User: How can an antibody grip a site on minor tail protein that is made of strands and loops rich in serine and threonine, with scattered hydrophobic and charged side chains?

Target: MAVTAGIYPKMFESALLEEIKLDTDTVKVMLCTSASNAYSGRNTVKYKADVTNEVTGTGYTAGGVTLSGTRISSATGAVYTFDFSTDPVWTTSTITARYAVFYDDTPTNKPLLVWWDFGQDEISSSGNFTLTLSASGIFTLTAS

Starting antibody Fv: VH: QVQLQESGPGLVKPSETLSLTCTVSGSFSNDYRWHWVRQPPGKGLEGLGVISYFGSAYYNSALMSRVTISKDNSKSQVSLKMSSLTAADTAVYYCARKRSGTGMDVWGQGTTVTVSS VL: DIQMTQSPSSLSASLGDRVTISCSASQGIDNYLNWYQQKPDGTVKLLIYYTSTLYSGVPSRFSGSGSGTDYTLTISSLQPEDIATYYCQQDYNFLATFGGGTKLEIK

Predicted starting complex, target first:
């Protein structure tokens, strides 16, 4: 699948105003249908509750899945990397999704982090729906 | 068509530092992580460490005081340095590519390192 | 580091036999478990990733299963080319750790 991705601009407000702690907070990813504002509202949405049309279907629980394994939340040279060693998976699922939305689950308001647009509907039928994280992580910030 | 080639000395002396290089022909991008794995004679595979495209590295806890993994993106190279060698470090040393979403799907042929006086 | 324990350490079986190799992790690894085949010449190949997904080009006689800490590789009908040593490896952390290996021989 061809994936485009971006940081929600309001994430910088959440980060710089001390709402999120990406070294320790629980991070989740949810899936959204093509009707969602996950991308179209990307410049205005701030919190999980602002995003519409989360996926439903067999093997999918509202809120999505928790990222797990080893985390990177640090800078090496000029590049800060945020990453997890595991790929999120919905096993034995029958779902259709267009977007993935990563968010911080620890703060009460659940600030948004990153959106993914798959470029088309992606479908599982009694099988695994897997989000393959880039080896460069969920996002990077380059100081220049 | 990715190929990995390990290179370095075959014989080194105790207390010295081992330096190995893995040269990658083909894709050397941010889709991959690079592992070093060794196998002592008659024994199993032992992961030494991994490095990401941006240079974050994680090491086997038993060896981390002696092992450094680095990369040179411009040369498509990943390097291993291991200090304070002993005979127990005699092994075949492999580099391996892990593609996002799969396991280590490309391995080098391995290079034999013997640590002897 | 997550420790991986593999059993048996060696195994002899006849052609056509069903072969099962076990792997356990020192903590839950949420199905992030891979299997590798090492041929006698030292060549290492990925067989299975994420517990049960066959890597491209791997014969369908290979299968994997498990959850939590306990995982299994199965060869449904042993073939001559399956003479090898098999390793499990956890993919839960960035640092890879391997089981001790299972050397498979044909009677």
């Amino acid at each position: 699948m061809a994936v485009t991705a971006g940081i929600y601009p309001k994430m910088f407000e959440s980060a710089l105003l001390e709402e999120i702690k990406l070294d320790t907070d629980t991070v989740k990813v949810m899936l959204c249908t093509s009707a969602s504002n996950a991308y179209s509202g990307r410049n205005t949405v701030k919190y999980k509750a602002d995003v519409t049309n989360e996926v439903t279907g067999t093997g999918y629980t509202a809120g999505g899945v928790t990222l797990s394994g080893t985390r990177i939340s640090s800078a090496t040279g000029a590049v800060y990397t945020f990453d997890f060693s595991t790929d999120p998976v919905w096993t034995t699922s029958t779902i259709t999704a267009r977007y993935a939305v990563f968010y911080d689950d620890t703060p009460t308001n659940k600030p948004l982090l990153v959106w993914w647009d798959f470029g088309q509907d992606e479908i599982s039928s009694s099988g695994n729906f897997t989000l393959t994280l880039s080896a460069s992580g969920i996002f990077t910030l380059t100081a220049s | 068509q990715v190929q990995l080639q390990e290179s370095g000395p075959g014989l080194v002396k105790p207390s010295e530092t081992l330096s190995l290089t893995c040269t990658v022909s083909g894709s050397f991008s941010n889709d991959y992580r690079w592992h070093w794995v060794r196998q002592p004679p008659g024994k199993g595979l032992e992961g030494l460490g991994v490095i990401s495209y941006f240079g974050s590295a994680y090491y086997n806890s038993a060896l981390m005081s002696r092992v450094t993994i680095s990369k040179d993106n411009s040369k498509s190279q990943v390097s291993l340095k291991m200090s304070s060698l002993t005979a127990a470090d005699t092994a075949v040393y492999y580099c391996a590519r892990k593609r996002s979403g799969t396991g280590m799907d490309v391995w080098g042929q391995g290079t034999t390192v013997t640590v002897s006086s | 580091d997550i420790q991986m324990t593999q059993s048996p350490s060696s195994l002899s079986a006849s052609l056509g036999d069903r072969v099962t190799i076990s792997c356990s992790a020192s903590q839950g690894i949420d199905n992030y478990l891979n299997w590798y085949q090492q041929k006698p010449d030292g060549t290492v190949k990925l067989l299975i990733y994420y517990t049960s997904t066959l890597y491209s080009g791997v014969p369908s006689r290979f299968s994997g299963s498990g959850s939590g800490t306990d995982y299994t590789l199965t060869i449904s009908s042993l073939q001559p080319e399956d003479i090898a040593t098999y390793y499990c490896q956890q993919d839960y952390n960035f640092l890879a750790t391997f089981g001790g290996g299972t050397k498979l021989e044909i009677k």

Model: It has to replace the water around those polar groups with hydrogen bonds of its own while fitting against the nonpolar patches. All structures and binding effects here come from computer prediction, not experiment. Numbering is sequential along each chain, and each round is compared with the reference, the best design so far.

User: What happens with heavy-chain serine 56 to isoleucine and light-chain phenylalanine 94 to lysine?

Model: Ser56 grazes target Ile72 and Thr76. Phe94 lies against target Thr70, Ile72, Asp83, Phe84 and Ser85, and its backbone hydrogen-bonds to Thr70. Predicted binding is much weaker, with no reliable pose. Lysine may cover that patch poorly, though neither substitution is tested alone.

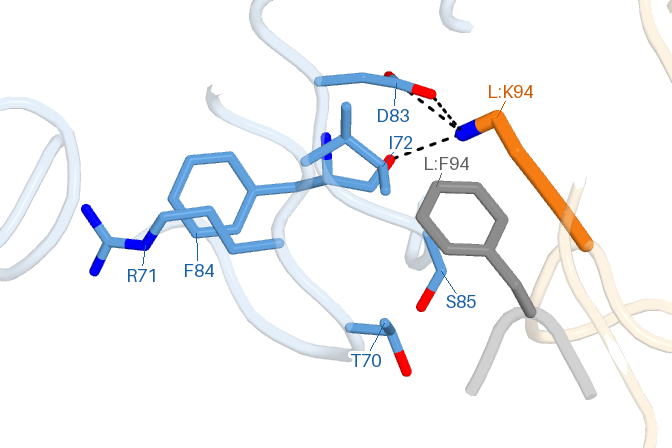
Light-chain phenylalanine 94 to lysine near target Thr70, Ile72 and Phe84, with the old side chain gray, the new orange and the target blue. In every panel, a dashed line is a polar contact in that particular model; the text follows the consensus of the predictions, so the two can differ.

User: And heavy-chain glycine 101 to tyrosine?

Model: The Gly101 backbone hydrogen-bonds to target Asp87. The variant is predicted to bind far worse, and its placement is uncertain. The ring probably lacks room, or the loop needs glycine's flexibility.

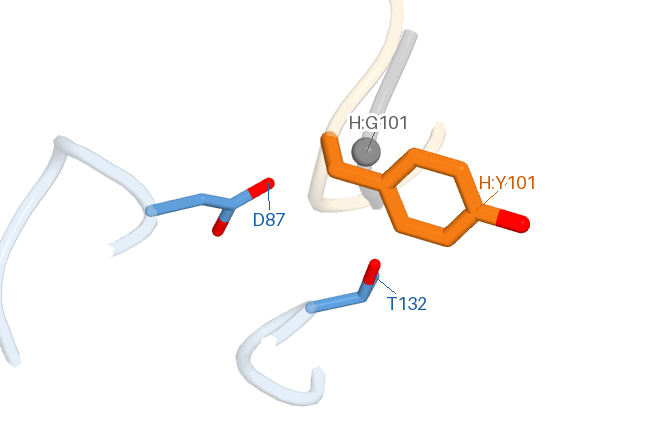
Heavy-chain glycine 101 to tyrosine, overlaid on the reference pose near target Asp87 and Thr132.

User: What about heavy-chain arginine 33 to isoleucine with light-chain tyrosine 92 to arginine?

Model: Arg33 forms a salt bridge with target Asp83 and touches Ala135. Tyr92 rests on target Ser68, Gly69 and Thr86, its backbone bonding to Ser85. The pair is predicted to diminish binding sharply, leaving no dependable pose. Losing the charge pair or the flat ring could each be responsible.

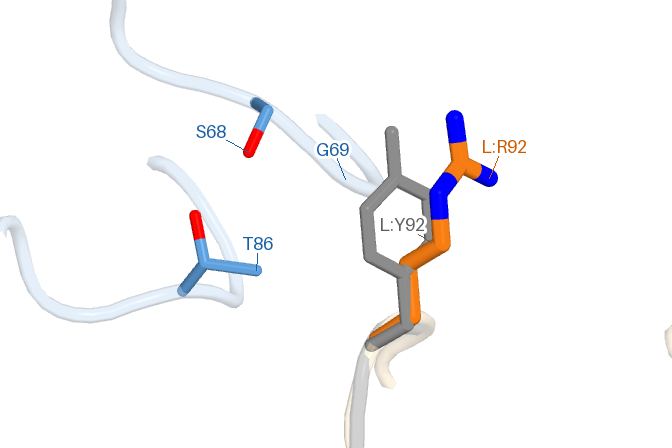
Light-chain tyrosine 92 to arginine, overlaid on the reference pose near target Ser68, Gly69 and Thr86.

User: And light-chain aspartate 30 to threonine with light-chain tyrosine 32 to arginine?

Model: Asp30 skims target Ser68, while Tyr32 contacts target Thr86 and Asp87 and bonds to the latter's backbone. Predicted binding is stronger, so this becomes the reference. Thr30 makes no lasting contact, Arg32 keeps the Thr86 contact and the hydrogen bond, and light-chain Asn93 gains a bond to the target's Thr70 backbone. More positive charge near Asp87 may help, although no salt bridge appears there.

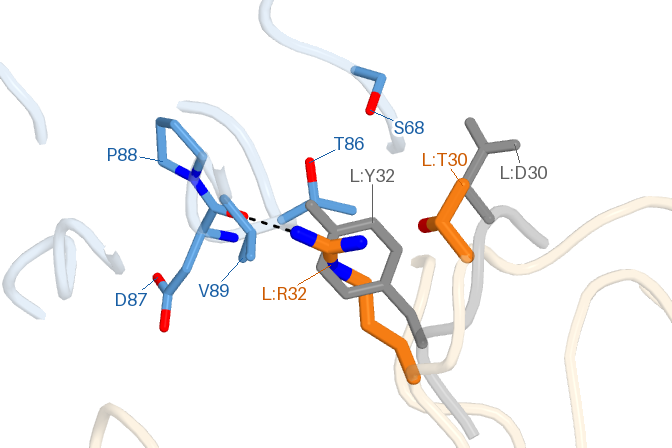
Light-chain tyrosine 32 to arginine and aspartate 30 to threonine near target Ser68, Thr86 and Asp87.

User: What of heavy-chain phenylalanine 54 to histidine with light-chain arginine 32 to tyrosine?

Model: Phe54 sits against target Val79, Ser136 and Thr140, and Arg32 holds the contacts just described. This design is predicted to bind worse. His54 only brushes the target, and Tyr32 resumes its old contacts. Heavy-chain Asn30 loses a backbone bond to target Ser136, and light-chain Asn93 loses its new bond. Either substitution might be the cause.

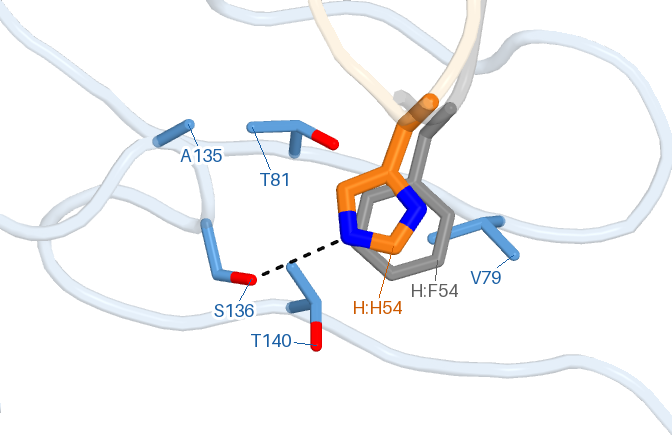
Heavy-chain phenylalanine 54 to histidine near target Val79, Ser136 and Thr140.

User: And heavy-chain asparagine 30 to methionine?

Model: Asn30 hydrogen-bonds to target Ser136 through both backbone and side chain. Predicted binding is weaker. Met30 keeps the backbone-to-backbone bond and leans on Ser136, but that seems a poor exchange for a polar partner to serine.

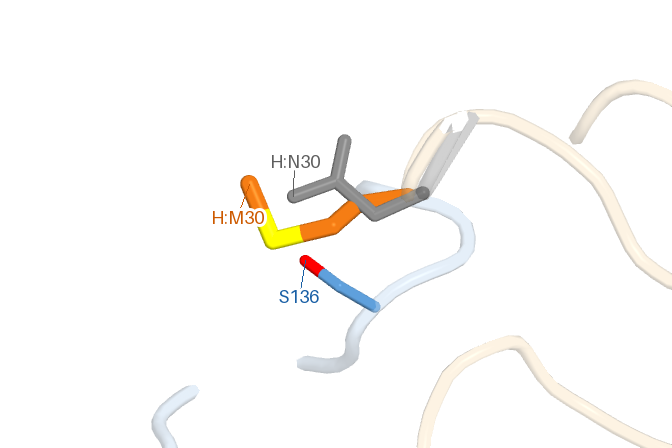
Heavy-chain asparagine 30 to methionine beside target Ser136.

User: Suppose we combine heavy-chain aspartate 31 to glutamate and glycine 55 to lysine with light-chain tyrosine 50 to arginine and phenylalanine 94 to isoleucine?

Model: Asp31 lightly touches target Ala135, Gly55 target Thr76, and Tyr50 target Val89 and Asn128. Phe94 covers its patch around target Ile72. The set is predicted to diminish binding greatly, and no clear pose emerges. Phe94 has the most contact to lose, making it a suspect.

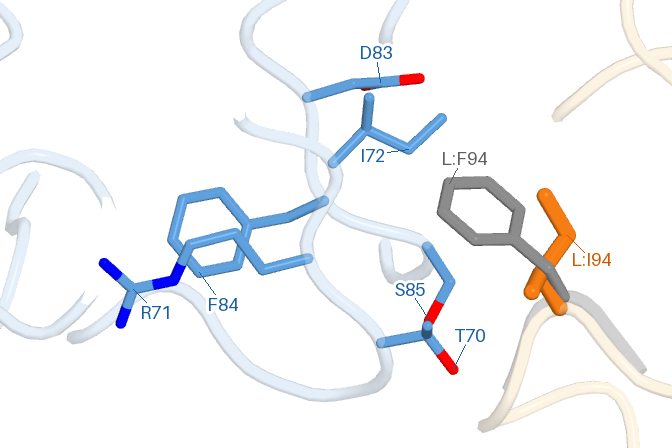
Light-chain phenylalanine 94 to isoleucine, overlaid on the reference pose near target Thr70, Ile72 and Phe84.

User: What about heavy-chain aspartate 31 to asparagine, serine 56 to proline and arginine 99 to threonine, plus light-chain asparagine 93 to alanine?

Model: Asp31 grazes target Ala135, Ser56 now rests on target Ile72, Arg99 has no steady contact, and Asn93 hydrogen-bonds to target Thr70. Together they are predicted to boost binding, and all carry forward. Asn31, Pro56 and Thr99 match their predecessors' contacts, while Ala93 gives up the hydrogen bonds. Light-chain Phe94 gains target Arg71, and heavy-chain Asn30 loses a backbone bond to target Ser136. Proline may stiffen its loop, but the contacts do not explain the gain.

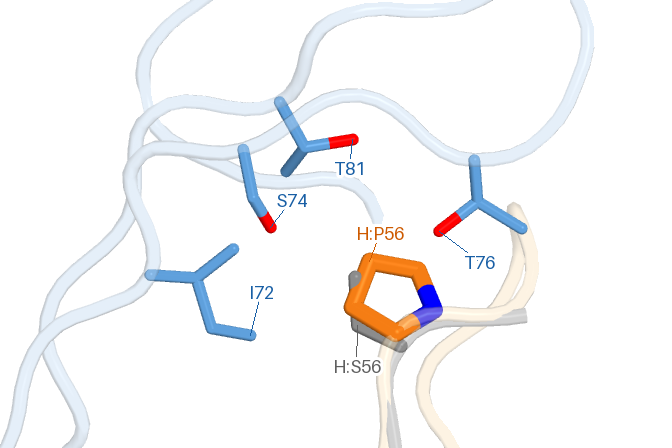
Heavy-chain serine 56 to proline near target Ile72, Ser74 and Thr76.

User: And heavy-chain proline 56 to serine with light-chain arginine 32 to tyrosine?

Model: Pro56 lies on target Ile72, and Arg32 engages target Thr86 and the Asp87 backbone. Predicted binding is far weaker. Ser56 only skims Ile72 and Thr76, Tyr32 recovers its earlier contacts, and light-chain Phe94 loses target Asp83, despite small gains elsewhere. At least one of Pro56 and Arg32 appears to matter.

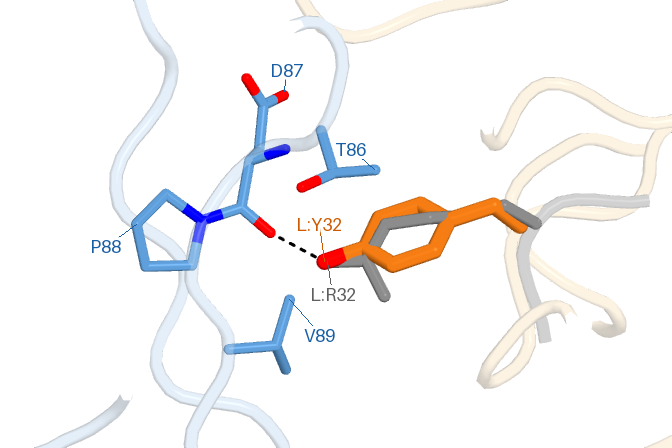
Light-chain arginine 32 to tyrosine near target Thr86, Asp87 and Val89.

User: How does heavy-chain phenylalanine 54 to histidine fare alone?

Model: Phe54 still contacts target Val79, Ser136 and Thr140. The variant is predicted to bind better and becomes the reference. His54 rests on Val79 and Ser136 and hydrogen-bonds to the serine, as heavy-chain Asn30 now does too. A polar ring seems to suit this mixed patch. The earlier loss with His54 may therefore reflect light-chain Tyr32, though the background also differs.

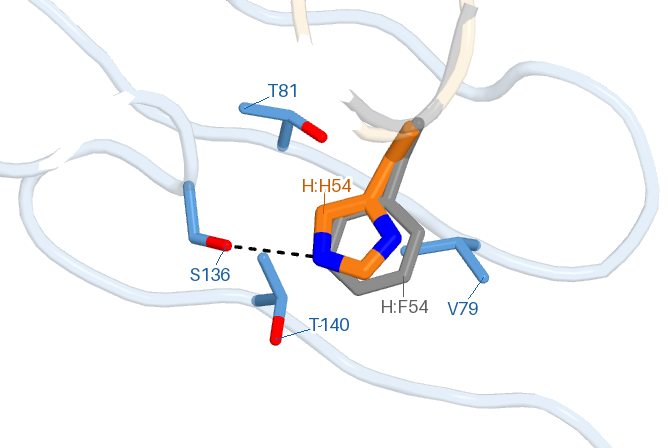
Heavy-chain phenylalanine 54 to histidine near target Val79, Thr81, Ser136 and Thr140.

User: What of heavy-chain arginine 33 to glutamate, tyrosine 53 to phenylalanine and proline 56 to leucine, with light-chain phenylalanine 94 to aspartate?

Model: Arg33 pairs with target Asp83 and bonds to the Ser134 backbone. Tyr53 touches target Ala135, while Pro56 and Phe94 both meet target Ile72. Predicted binding is much weaker, without a trustworthy pose. Placing new acids near Asp83 plausibly causes repulsion, though no substitution is isolated.

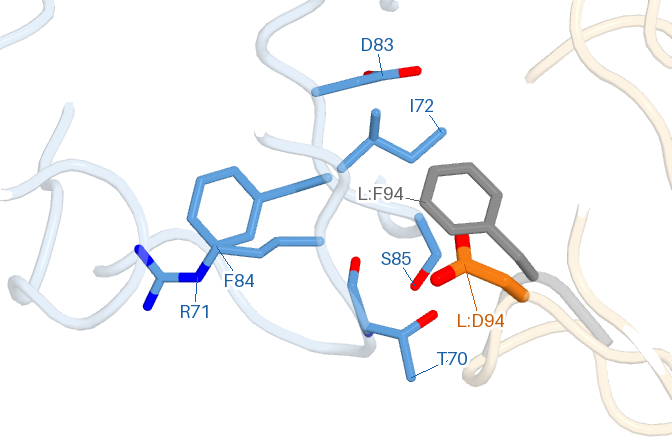
Light-chain phenylalanine 94 to aspartate, overlaid on the reference pose near target Ile72, Asp83 and Phe84.

User: And heavy-chain glycine 55 to threonine?

Model: Gly55 just reaches target Thr76. The substitution is predicted to diminish binding. Thr55 contacts target Ile72 and Thr81, and light-chain Tyr50 settles on target Val89, but heavy-chain Pro56 loses Ile72. The branched side chain may displace its neighbour or strain the turn.

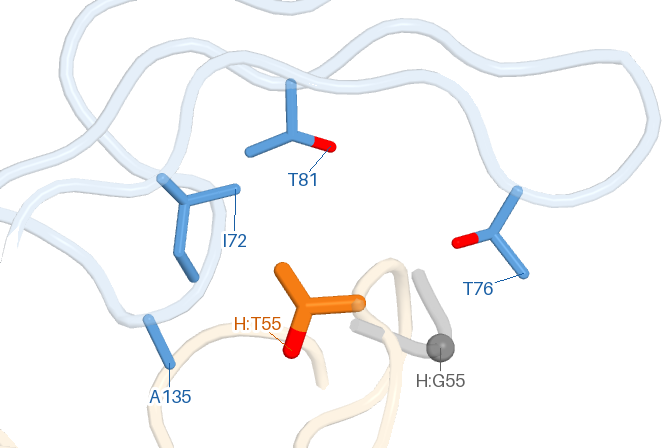
Heavy-chain glycine 55 to threonine near target Ile72, Thr76 and Thr81.

User: What about heavy-chain tyrosine 32 to histidine, tyrosine 53 to valine and glycine 101 to isoleucine, with light-chain phenylalanine 94 to leucine?

Model: Tyr32 grazes target Ala135 and Tyr53 rests on it. Gly101 skims target Asp87 and Thr132, and Phe94 holds its usual patch. This design is predicted to bind far worse, with no settled pose. Bulk at heavy-chain 101 is a likely contributor, given the tyrosine result there.

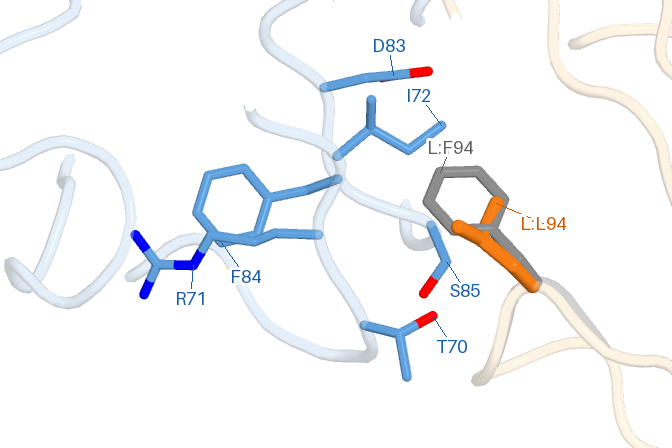
Light-chain phenylalanine 94 to leucine, overlaid on the reference pose near target Thr70, Ile72 and Phe84.

User: And heavy-chain tyrosine 32 to phenylalanine with heavy-chain serine 52 to isoleucine?

Model: Both lightly touch target Ala135, and Ser52 also brushes target Ile72. Predicted binding is much weaker. Neither new residue makes steady contact. On the heavy chain, Arg33 loses its salt bridge to target Asp83, and Asn30 its bonds to target Ala135 and Ser136. Asn31, Arg33 and Tyr53 find other contacts, suggesting that the loops shift unfavorably.

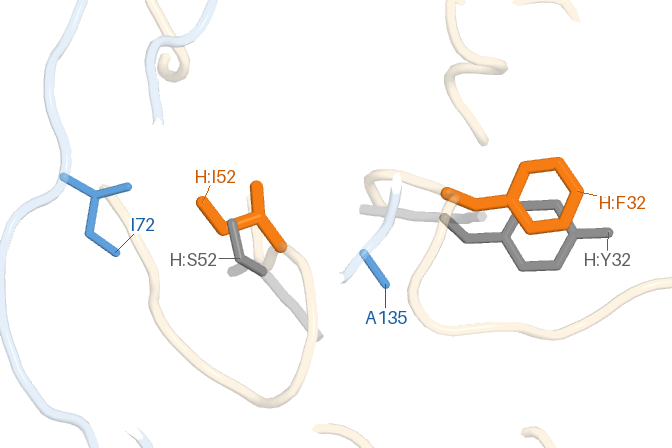
Heavy-chain serine 52 to isoleucine and tyrosine 32 to phenylalanine near target Ile72 and Ala135.

User: Which design comes out best, and what does this target want?

Model: The design from round ten is best, and is predicted to bind far better than the start. It carries heavy-chain Asn31, His54, Pro56 and Thr99, and light-chain Thr30, Arg32 and Ala93.

Final sequence: VH: QVQLQESGPGLVKPSETLSLTCTVSGSFSNNYRWHWVRQPPGKGLEGLGVISYHGPAYYNSALMSRVTISKDNSKSQVSLKMSSLTAADTAVYYCARKTSGTGMDVWGQGTTVTVSS VL: DIQMTQSPSSLSASLGDRVTISCSASQGITNRLNWYQQKPDGTVKLLIYYTSTLYSGVPSRFSGSGSGTDYTLTISSLQPEDIATYYCQQDYAFLATFGGGTKLEIK

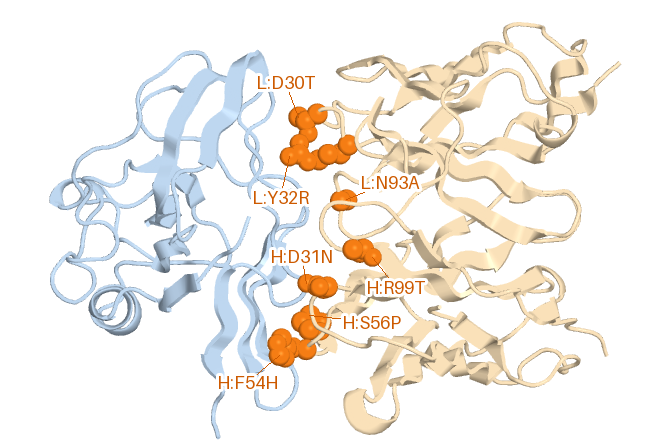
The final complex, with the target pale blue, the binder pale orange and side chains that differ from the start as orange spheres.

On the heavy chain, the predictions favor positive Arg33 opposite target Asp83, hydrogen-bonding Asn30 and His54 at target Ser136, and compact Pro56 with aromatic Tyr58 on target Ile72. On the light chain, they favor Arg32 near target Asp87, aromatic Tyr92 over target Ser68 and Gly69, and Phe94 across the patch around target Ile72 and Phe84. Support for Arg33, Pro56, Arg32, Tyr92 and Phe94 comes from combined substitutions, and for Tyr58 from contacts alone. The predictions argue against enlarging heavy-chain Gly55 or Gly101, making heavy-chain Asn30 nonpolar and, less certainly, bringing acids near target Asp83.